Review of a nanobody design series against the protease Prp

The site considered here asks a binder to satisfy two kinds of surface at once. One part is a helix face where greasy side chains sit beside amides and an acid. The other is a strand where hydrophobic residues alternate with polar ones and end near a lysine. Strands also carry backbone hydrogen-bonding groups, which a binder loop can meet with its own backbone. Oily side chains want dry, close-fitting partners, while the acid and the amides want hydrogen bonds or opposite charge, so a side chain that suits one patch may be wrong a few ångströms away.

The target is the ribosomal processing cysteine protease Prp from Candidatus Hepatoplasma crinochetorum, and the binder is a nanobody of 121 residues. Structures and outcomes alike were computed, not measured: the effects described are what a structural model suggests is likely, and none has been verified. Numbering is sequential along each chain, not an antibody scheme.

Target sequence: MIFINFYKNKQQEFIKFKIKGHADLNKDDLKNKLICAGCSAIIFGTVNSLDNLDHNNCQILIKDNLIEINILKITIQNQILLKGLYYSLSTLQEDNYDNIKIKIG

Starting nanobody sequence: QVQLVETGGGLVQPGGSLRLSCAASGFTFSISFMGWARQVPGKGLEWVSYIGLGGNAHYQDSVKGRFTISRDNAKSTVYLQMNSLKPEDTAVYYCATVWLITGGGPEFDSWGQGTQVTVSS

Computed backbone of the complex, before any changes:
Amino acid sequence: MIFINFYKNKQQEFIKFKIKGHADLNKDDLKNKLICAGCSAIIFGTVNSLDNLDHNNCQILIKDNLIEINILKITIQNQILLKGLYYSLSTLQEDNYDNIKIKIG
Amino acid sequence: QVQLVETGGGLVQPGGSLRLSCAASGFTFSISFMGWARQVPGKGLEWVSYIGLGGNAHYQDSVKGRFTISRDNAKSTVYLQMNSLKPEDTAVYYCATVWLITGGGPEFDSWGQGTQVTVSS
Repeated sequence: MIFINFYKNKQQEFIKFKIKGHADLNKDDLKNKLICAGCSAIIFGTVNSLDNLDHNNCQILIKDNLIEINILKITIQNQILLKGLYYSLSTLQEDNYDNIKIKIG
Repeated sequence: QVQLVETGGGLVQPGGSLRLSCAASGFTFSISFMGWARQVPGKGLEWVSYIGLGGNAHYQDSVKGRFTISRDNAKSTVYLQMNSLKPEDTAVYYCATVWLITGGGPEFDSWGQGTQVTVSS
């Protein structure tokens, strides 16, 4: 199970993203492997974009089964990228509700 | 237990080249950000380069254009190609895992033993 949390401030701007969970690579279910690959591509593509386009205004924490993005200062760049992250993961979730939980807290 | 083993250091003349390798084990290499840091004599530890999962590379200003970081996920190995070496590149070079990325650069949490690079006439 993949747990995804987005956090907004009172102005409805994205200030934090957090993902926890791990794909079980020992599963013989091809669908689960494709979901994990898609989720990873979306998240790490966004992390790379923030690091290259807005690195001064973000902190990115990277652990084995946890990735966390903290917005230090709101910019046009990081809001577009986090909104894009949200829509991309929501698109992946539409066919995979049993494996991906997305929450805005 | 994370293990990082650096090789490829040595003595080289100014303008020369070296290629460092770092063999990694004990963690999921393919989803880890990796980097290099160096301990320059008379200075503190400084980051040199780091690389993300898709091969996106980042460099300290003093090495841009001369150093290239790369990774081979199939071999769980990260590399640092060092070209146009200068005496000020003399240092012990450490391979490390990245745990935090900020505007000031990466922070590392697991380290290798280091390999000596000496650039001298």

On the target, F44, V47, N48, D51 and N52 lie on the helices, C58 to K63 on the strands, and H55, N56 and L72 in loops. The starting design had no reliably predicted placement on this surface, so its contacts could not be read at the outset.

The first candidate carried I101P, in the middle of the binder's CDR3. Predicted affinity was lower, and the starting design remained the parent. Neither version had a trustworthy pose, so no contact explains the loss. Proline lacks the backbone NH of other residues and stiffens the chain, which may have suited this loop poorly.

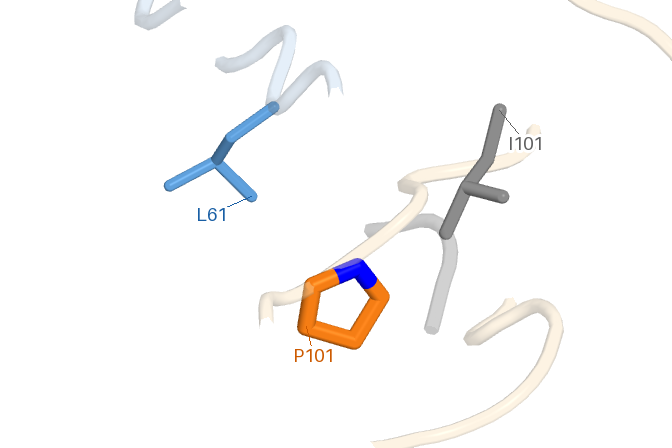
Close-up of I101P, with the old side chain in gray, the new one in orange and target residue L61 in blue; the old binder is laid onto the new pose. The close-ups each come from a single predicted structure, whose polar contacts are dashed; only those that persist from model to model count as bonds in the text.

The next candidate changed the same residue to valine, I101V. This brought a predicted gain, and it became the parent. A pose could now be read, in which the backbone of binder V101 shared a hydrogen bond with the backbone of target I60. Isoleucine could in principle make the same bond, so the contact alone does not explain the gain; valine's slightly smaller side chain may have fitted better.

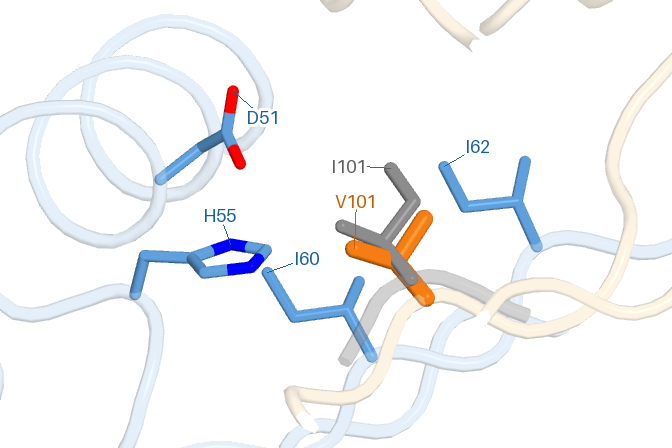
Close-up of I101V with target residues D51, H55, I60 and I62.

F33K came next, in CDR1. The change is predicted to be very harmful, and the parent was kept. In the parent, binder F33 lay against target V47, D51 and I62; the lysine candidate had no dependable pose. Lysine's charge is probably costly to bury beside V47 and I62, even with the acid D51 close by.

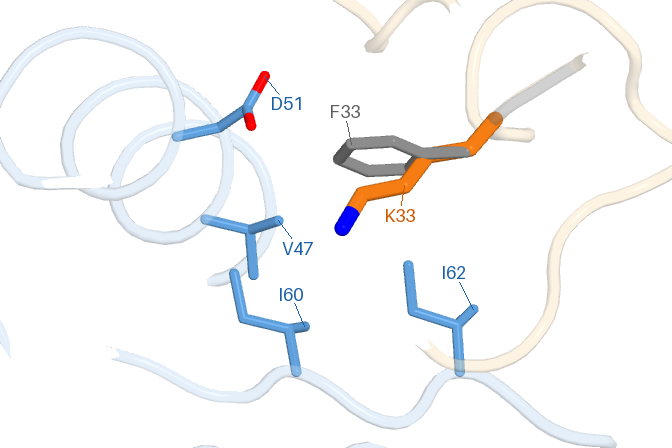
Close-up of F33K with target residues V47, D51, I60 and I62; the variant is laid onto the earlier design's pose.

Another candidate combined two changes, F33W in CDR1 and T102L in CDR3. Predicted affinity was much lower, so the parent stood. F33 had its packing on target V47, D51 and I62, while binder T102 made only slight contact with target H55, C58, Q59 and L72. No reliable pose survived for the pair. Tryptophan may have been too large for the space phenylalanine filled, but the two changes were never separated, so neither can be blamed.

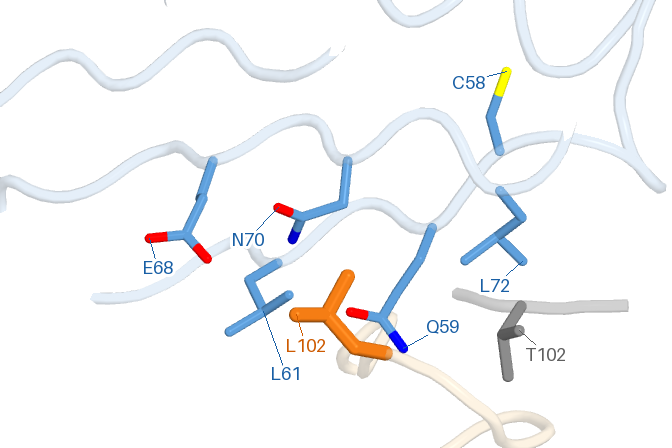
Close-up of T102L with target residues C58, Q59, L61, E68, N70 and L72; the variant is laid onto the earlier design's pose.

F33R put the other long, positively charged side chain at position 33. It, too, gave a large predicted loss, and the parent did not change. The phenylalanine packing on target V47, D51 and I62 was replaced by no pose that could be trusted. As with lysine, the likely cost is a charge placed against hydrophobic V47 and I62.

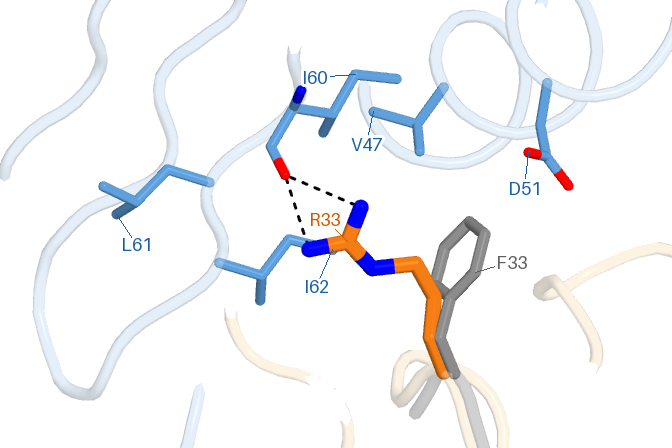
Close-up of F33R with target residues V47, D51, I60, L61 and I62.

F33Y kept the aromatic ring and added a hydroxyl. The change is predicted to be harmful, though less severely than either charged residue, and the parent was retained. Again the pose was lost to confidence, so the new contacts are unknown. A plausible reason is that the added polar group was unwelcome where the plain ring had met target V47 and I62.

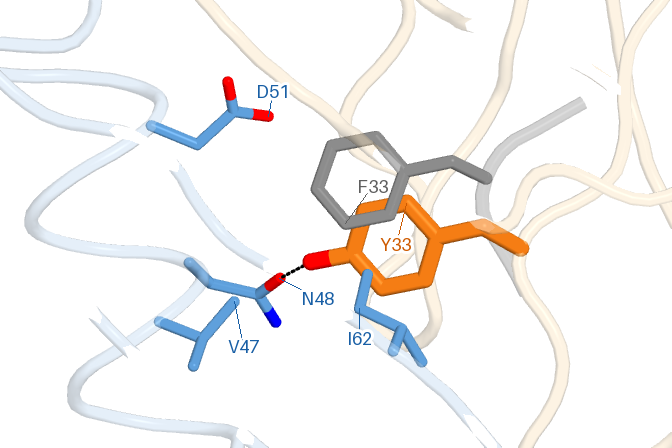
Close-up of F33Y with target residues V47, N48, D51 and I62.

H58L moved attention to CDR2. A large predicted loss followed, leaving the parent in place. Binder H58 had made a hydrogen bond to target D51 and packed on target H55, whereas the leucine candidate had no confident placement. Leucine's side chain cannot hydrogen bond, so it offers the acid nothing in return for the lost histidine.

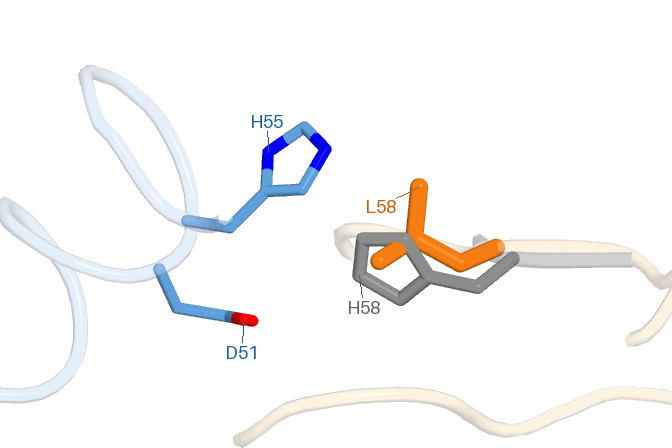
Close-up of H58L with target residues D51 and H55.

W99A removed a large aromatic side chain from CDR3. Predicted affinity was higher, and this candidate became the parent. W99 had packed on target L61 and K63; alanine gave up that packing but kept the backbone-to-backbone hydrogen bond with target I62. Elsewhere, binder N56 exchanged a hydrogen bond to the backbone of target D51 for one to target N52. The contacts do not account for a gain, though the tryptophan's bulk may have cost more than its packing returned.

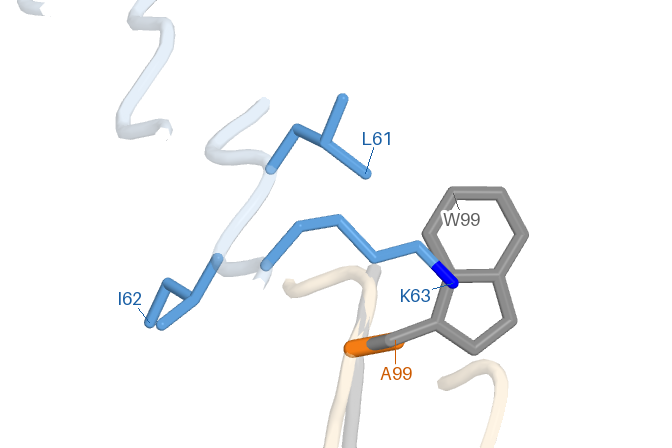
Close-up of W99A with target residues L61, I62 and K63.

A57P changed a CDR2 residue that had no steady contact with the target. It is predicted to be helpful, and it was carried forward as the parent. Proline did not touch the target steadily either, but neighboring N56 went back from target N52 to the backbone of target D51. Any benefit was therefore indirect, perhaps through a stiffer loop.

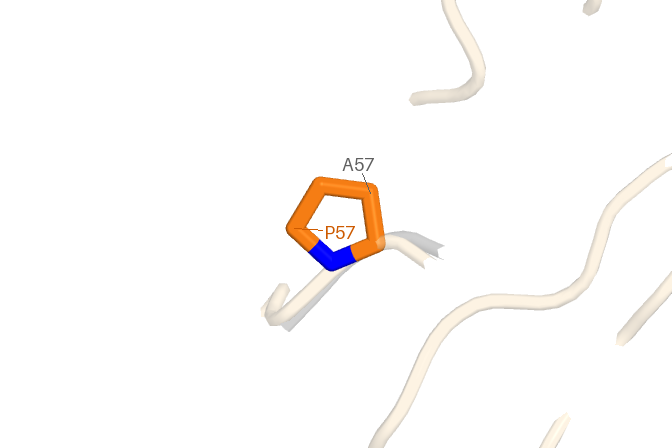
Close-up of A57P, where no target residue is close enough to be drawn.

L53M, also in CDR2, swapped one flexible hydrophobic side chain for another. The change is predicted to be harmless, with affinity about level, and the parent was not replaced. Binder L53 had packed on target F44 and N48, and methionine kept only F44. Their similar size and greasiness probably explain why so little changed.

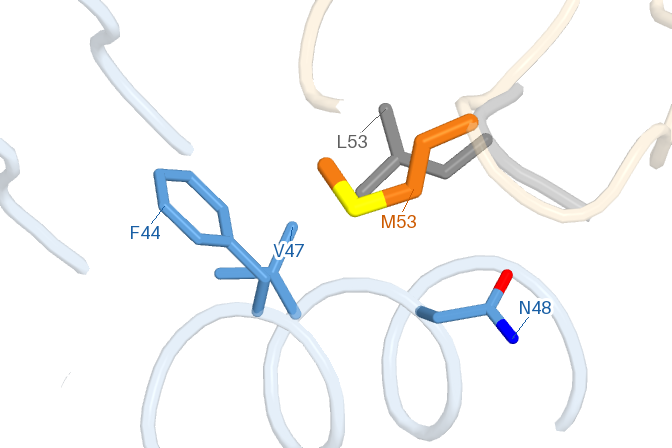
Close-up of L53M with target residues F44, V47 and N48.

Two changes then arrived together: I31T in CDR1 and G105T in CDR3. The pair gave a predicted gain and became the parent. Binder T31 still packed on target F44, as I31 had, and position 105 had no steady contact before or after. Binder G103 gained a backbone-to-backbone hydrogen bond with target C58. Against that, binder Y50 lost its hydrogen bond and packing to target H55, and one N56 hydrogen bond to target D51 disappeared, although N56 still bonded to that residue's backbone. The new G103 bond may have helped, but the gain cannot be assigned to either change.

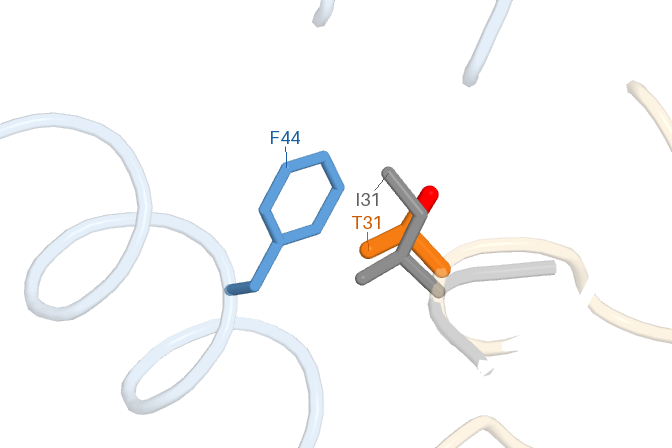
Close-up of I31T with target residue F44.

N56D replaced a CDR2 amide with an acid of nearly the same size. Predicted affinity was far lower, and the parent stayed. Binder N56 had used its side chain to hydrogen bond to the backbone of target D51 while packing on target N52. Aspartate kept the N52 packing but brought a negative charge close to that of D51, and repulsion between them is the likely cause.

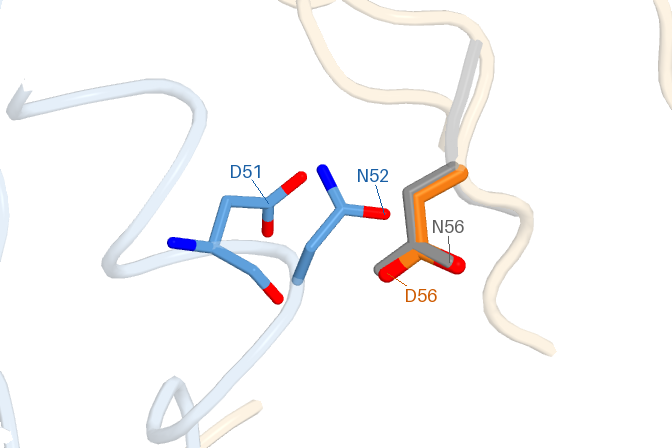
Close-up of N56D with target residues D51 and N52.

G103L gave a CDR3 glycine a sizeable hydrophobic side chain. There was no predicted change worth the name, so the parent held its place. The backbone hydrogen bond with target C58 survived, leucine added packing on target N57 and L72, and binder G104 gained a backbone-to-backbone bond with target H55. Why these extra contacts brought no benefit is not evident from the contacts themselves.

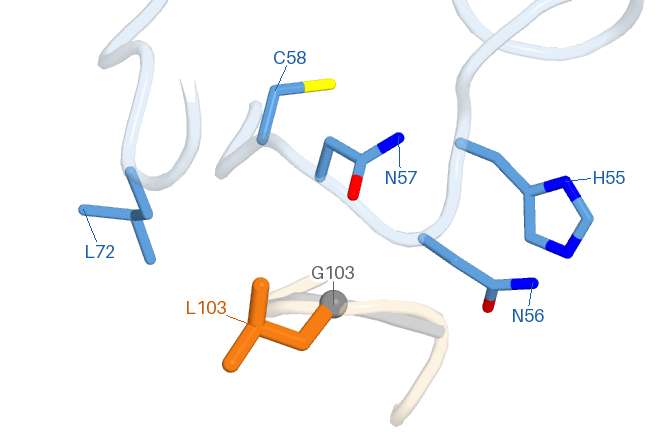
Close-up of G103L with target residues H55, N56, N57, C58 and L72.

F33G returned to CDR1 and took the side chain away altogether. It is predicted to be harmful, and the parent was kept. The packing on target V47, D51 and I62 vanished, while binder Y50 regained its hydrogen bond and packing to target H55. That recovery evidently did not make up for the missing hydrophobic ring.

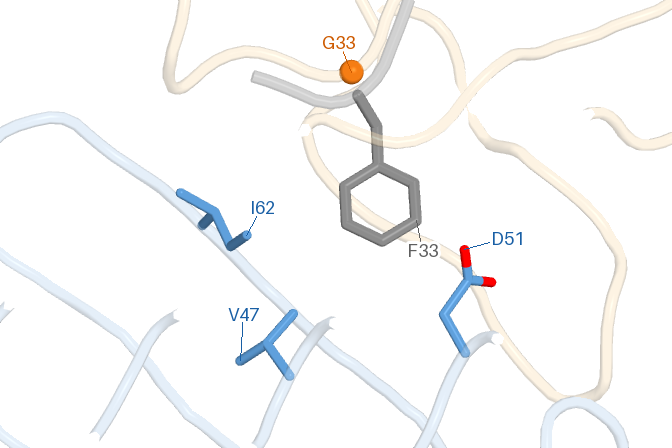
Close-up of F33G with target residues V47, D51 and I62.

L100Y tested an aromatic, partly polar side chain in CDR3. The result was a predicted loss, and the parent was unchanged. Binder L100 had packed on both target Q59 and L61; tyrosine kept L61 but not Q59. The larger, more polar side chain probably fitted this spot less well.

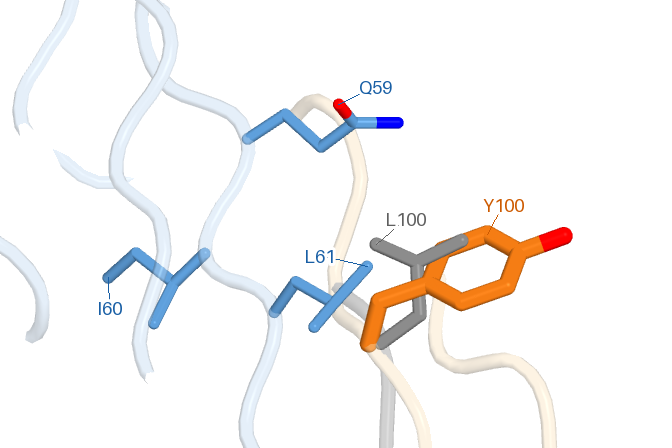
Close-up of L100Y with target residues Q59, I60 and L61.

A99G trimmed position 99 to its minimum. Predicted affinity stayed about the same, so the parent carried on. Glycine lost the light packing on target K63 but held the backbone hydrogen bond with target I62, which does not depend on a side chain.

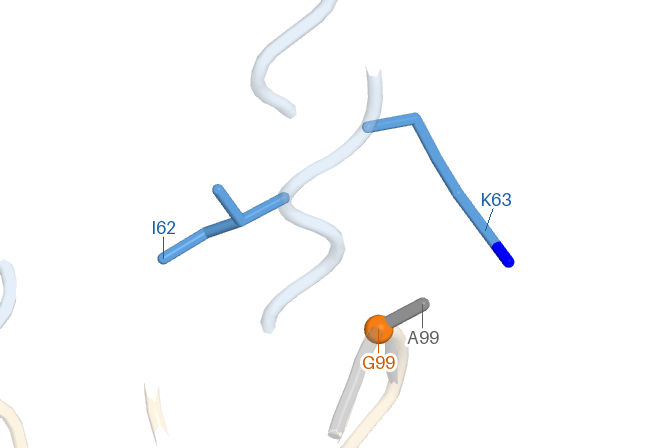
Close-up of A99G with target residues I62 and K63.

T31Y placed a large aromatic side chain in CDR1. The change is predicted to be harmless but no improvement, and the parent was retained. Both residues packed on target F44, and tyrosine also reached target S40. That added contact seems to have been worth little.

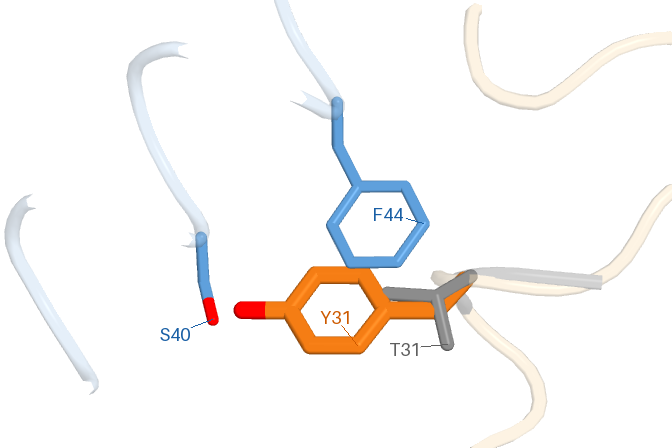
Close-up of T31Y with target residues S40 and F44.

The best design overall was therefore the candidate that brought in I31T and G105T, which also carried I101V, W99A and A57P. Its predicted affinity is far higher than that of the starting design, and its predicted interface is a confident one.

Best nanobody sequence: QVQLVETGGGLVQPGGSLRLSCAASGFTFSTSFMGWARQVPGKGLEWVSYIGLGGNPHYQDSVKGRFTISRDNAKSTVYLQMNSLKPEDTAVYYCATVALVTGGTPEFDSWGQGTQVTVSS

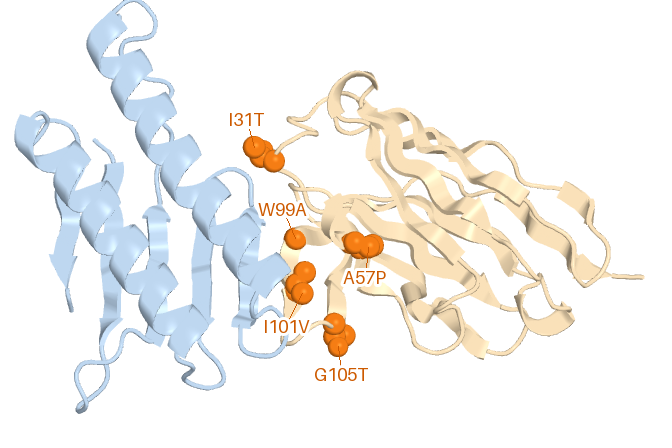
The whole final complex, with the target in pale blue, the binder in pale orange and the side chains that differ from the start as orange spheres.

For this target, the predictions favor a binder that treats the helix and the strand differently. Against the helix, position 33 carries the hydrophobic contact with V47 and I62, and phenylalanine is preferred: lysine, arginine, tyrosine and glycine all lost, while tryptophan was tried only alongside T102L and remains unresolved. Position 53 wants a flexible hydrophobic residue, leucine or methionine. Position 31 tolerates threonine or tyrosine against F44; whether threonine improves on isoleucine is unsettled, because it arrived with G105T.

Around D51, the predictions favor side chains that can hydrogen bond without adding negative charge. Asparagine at 56 and histidine at 58 filled that role, and aspartate at 56 and leucine at 58 are the changes to avoid. Proline at 57 appears to help without touching the target.

Along the strand, CDR3 works largely through its backbone, with residues 99, 101 and 103 bonded to I62, I60 and C58. Position 99 favors a small residue, alanine or glycine, over tryptophan. Position 101 favors valine over isoleucine, and proline should be avoided there. Position 100 favors leucine over tyrosine, against Q59 and L61, and position 103 accepts glycine or leucine. In the final model, T102 also hydrogen bonds to Q59, and D109 forms a salt bridge with K63. Neither was tested by a change of its own, so keeping both is the cautious choice.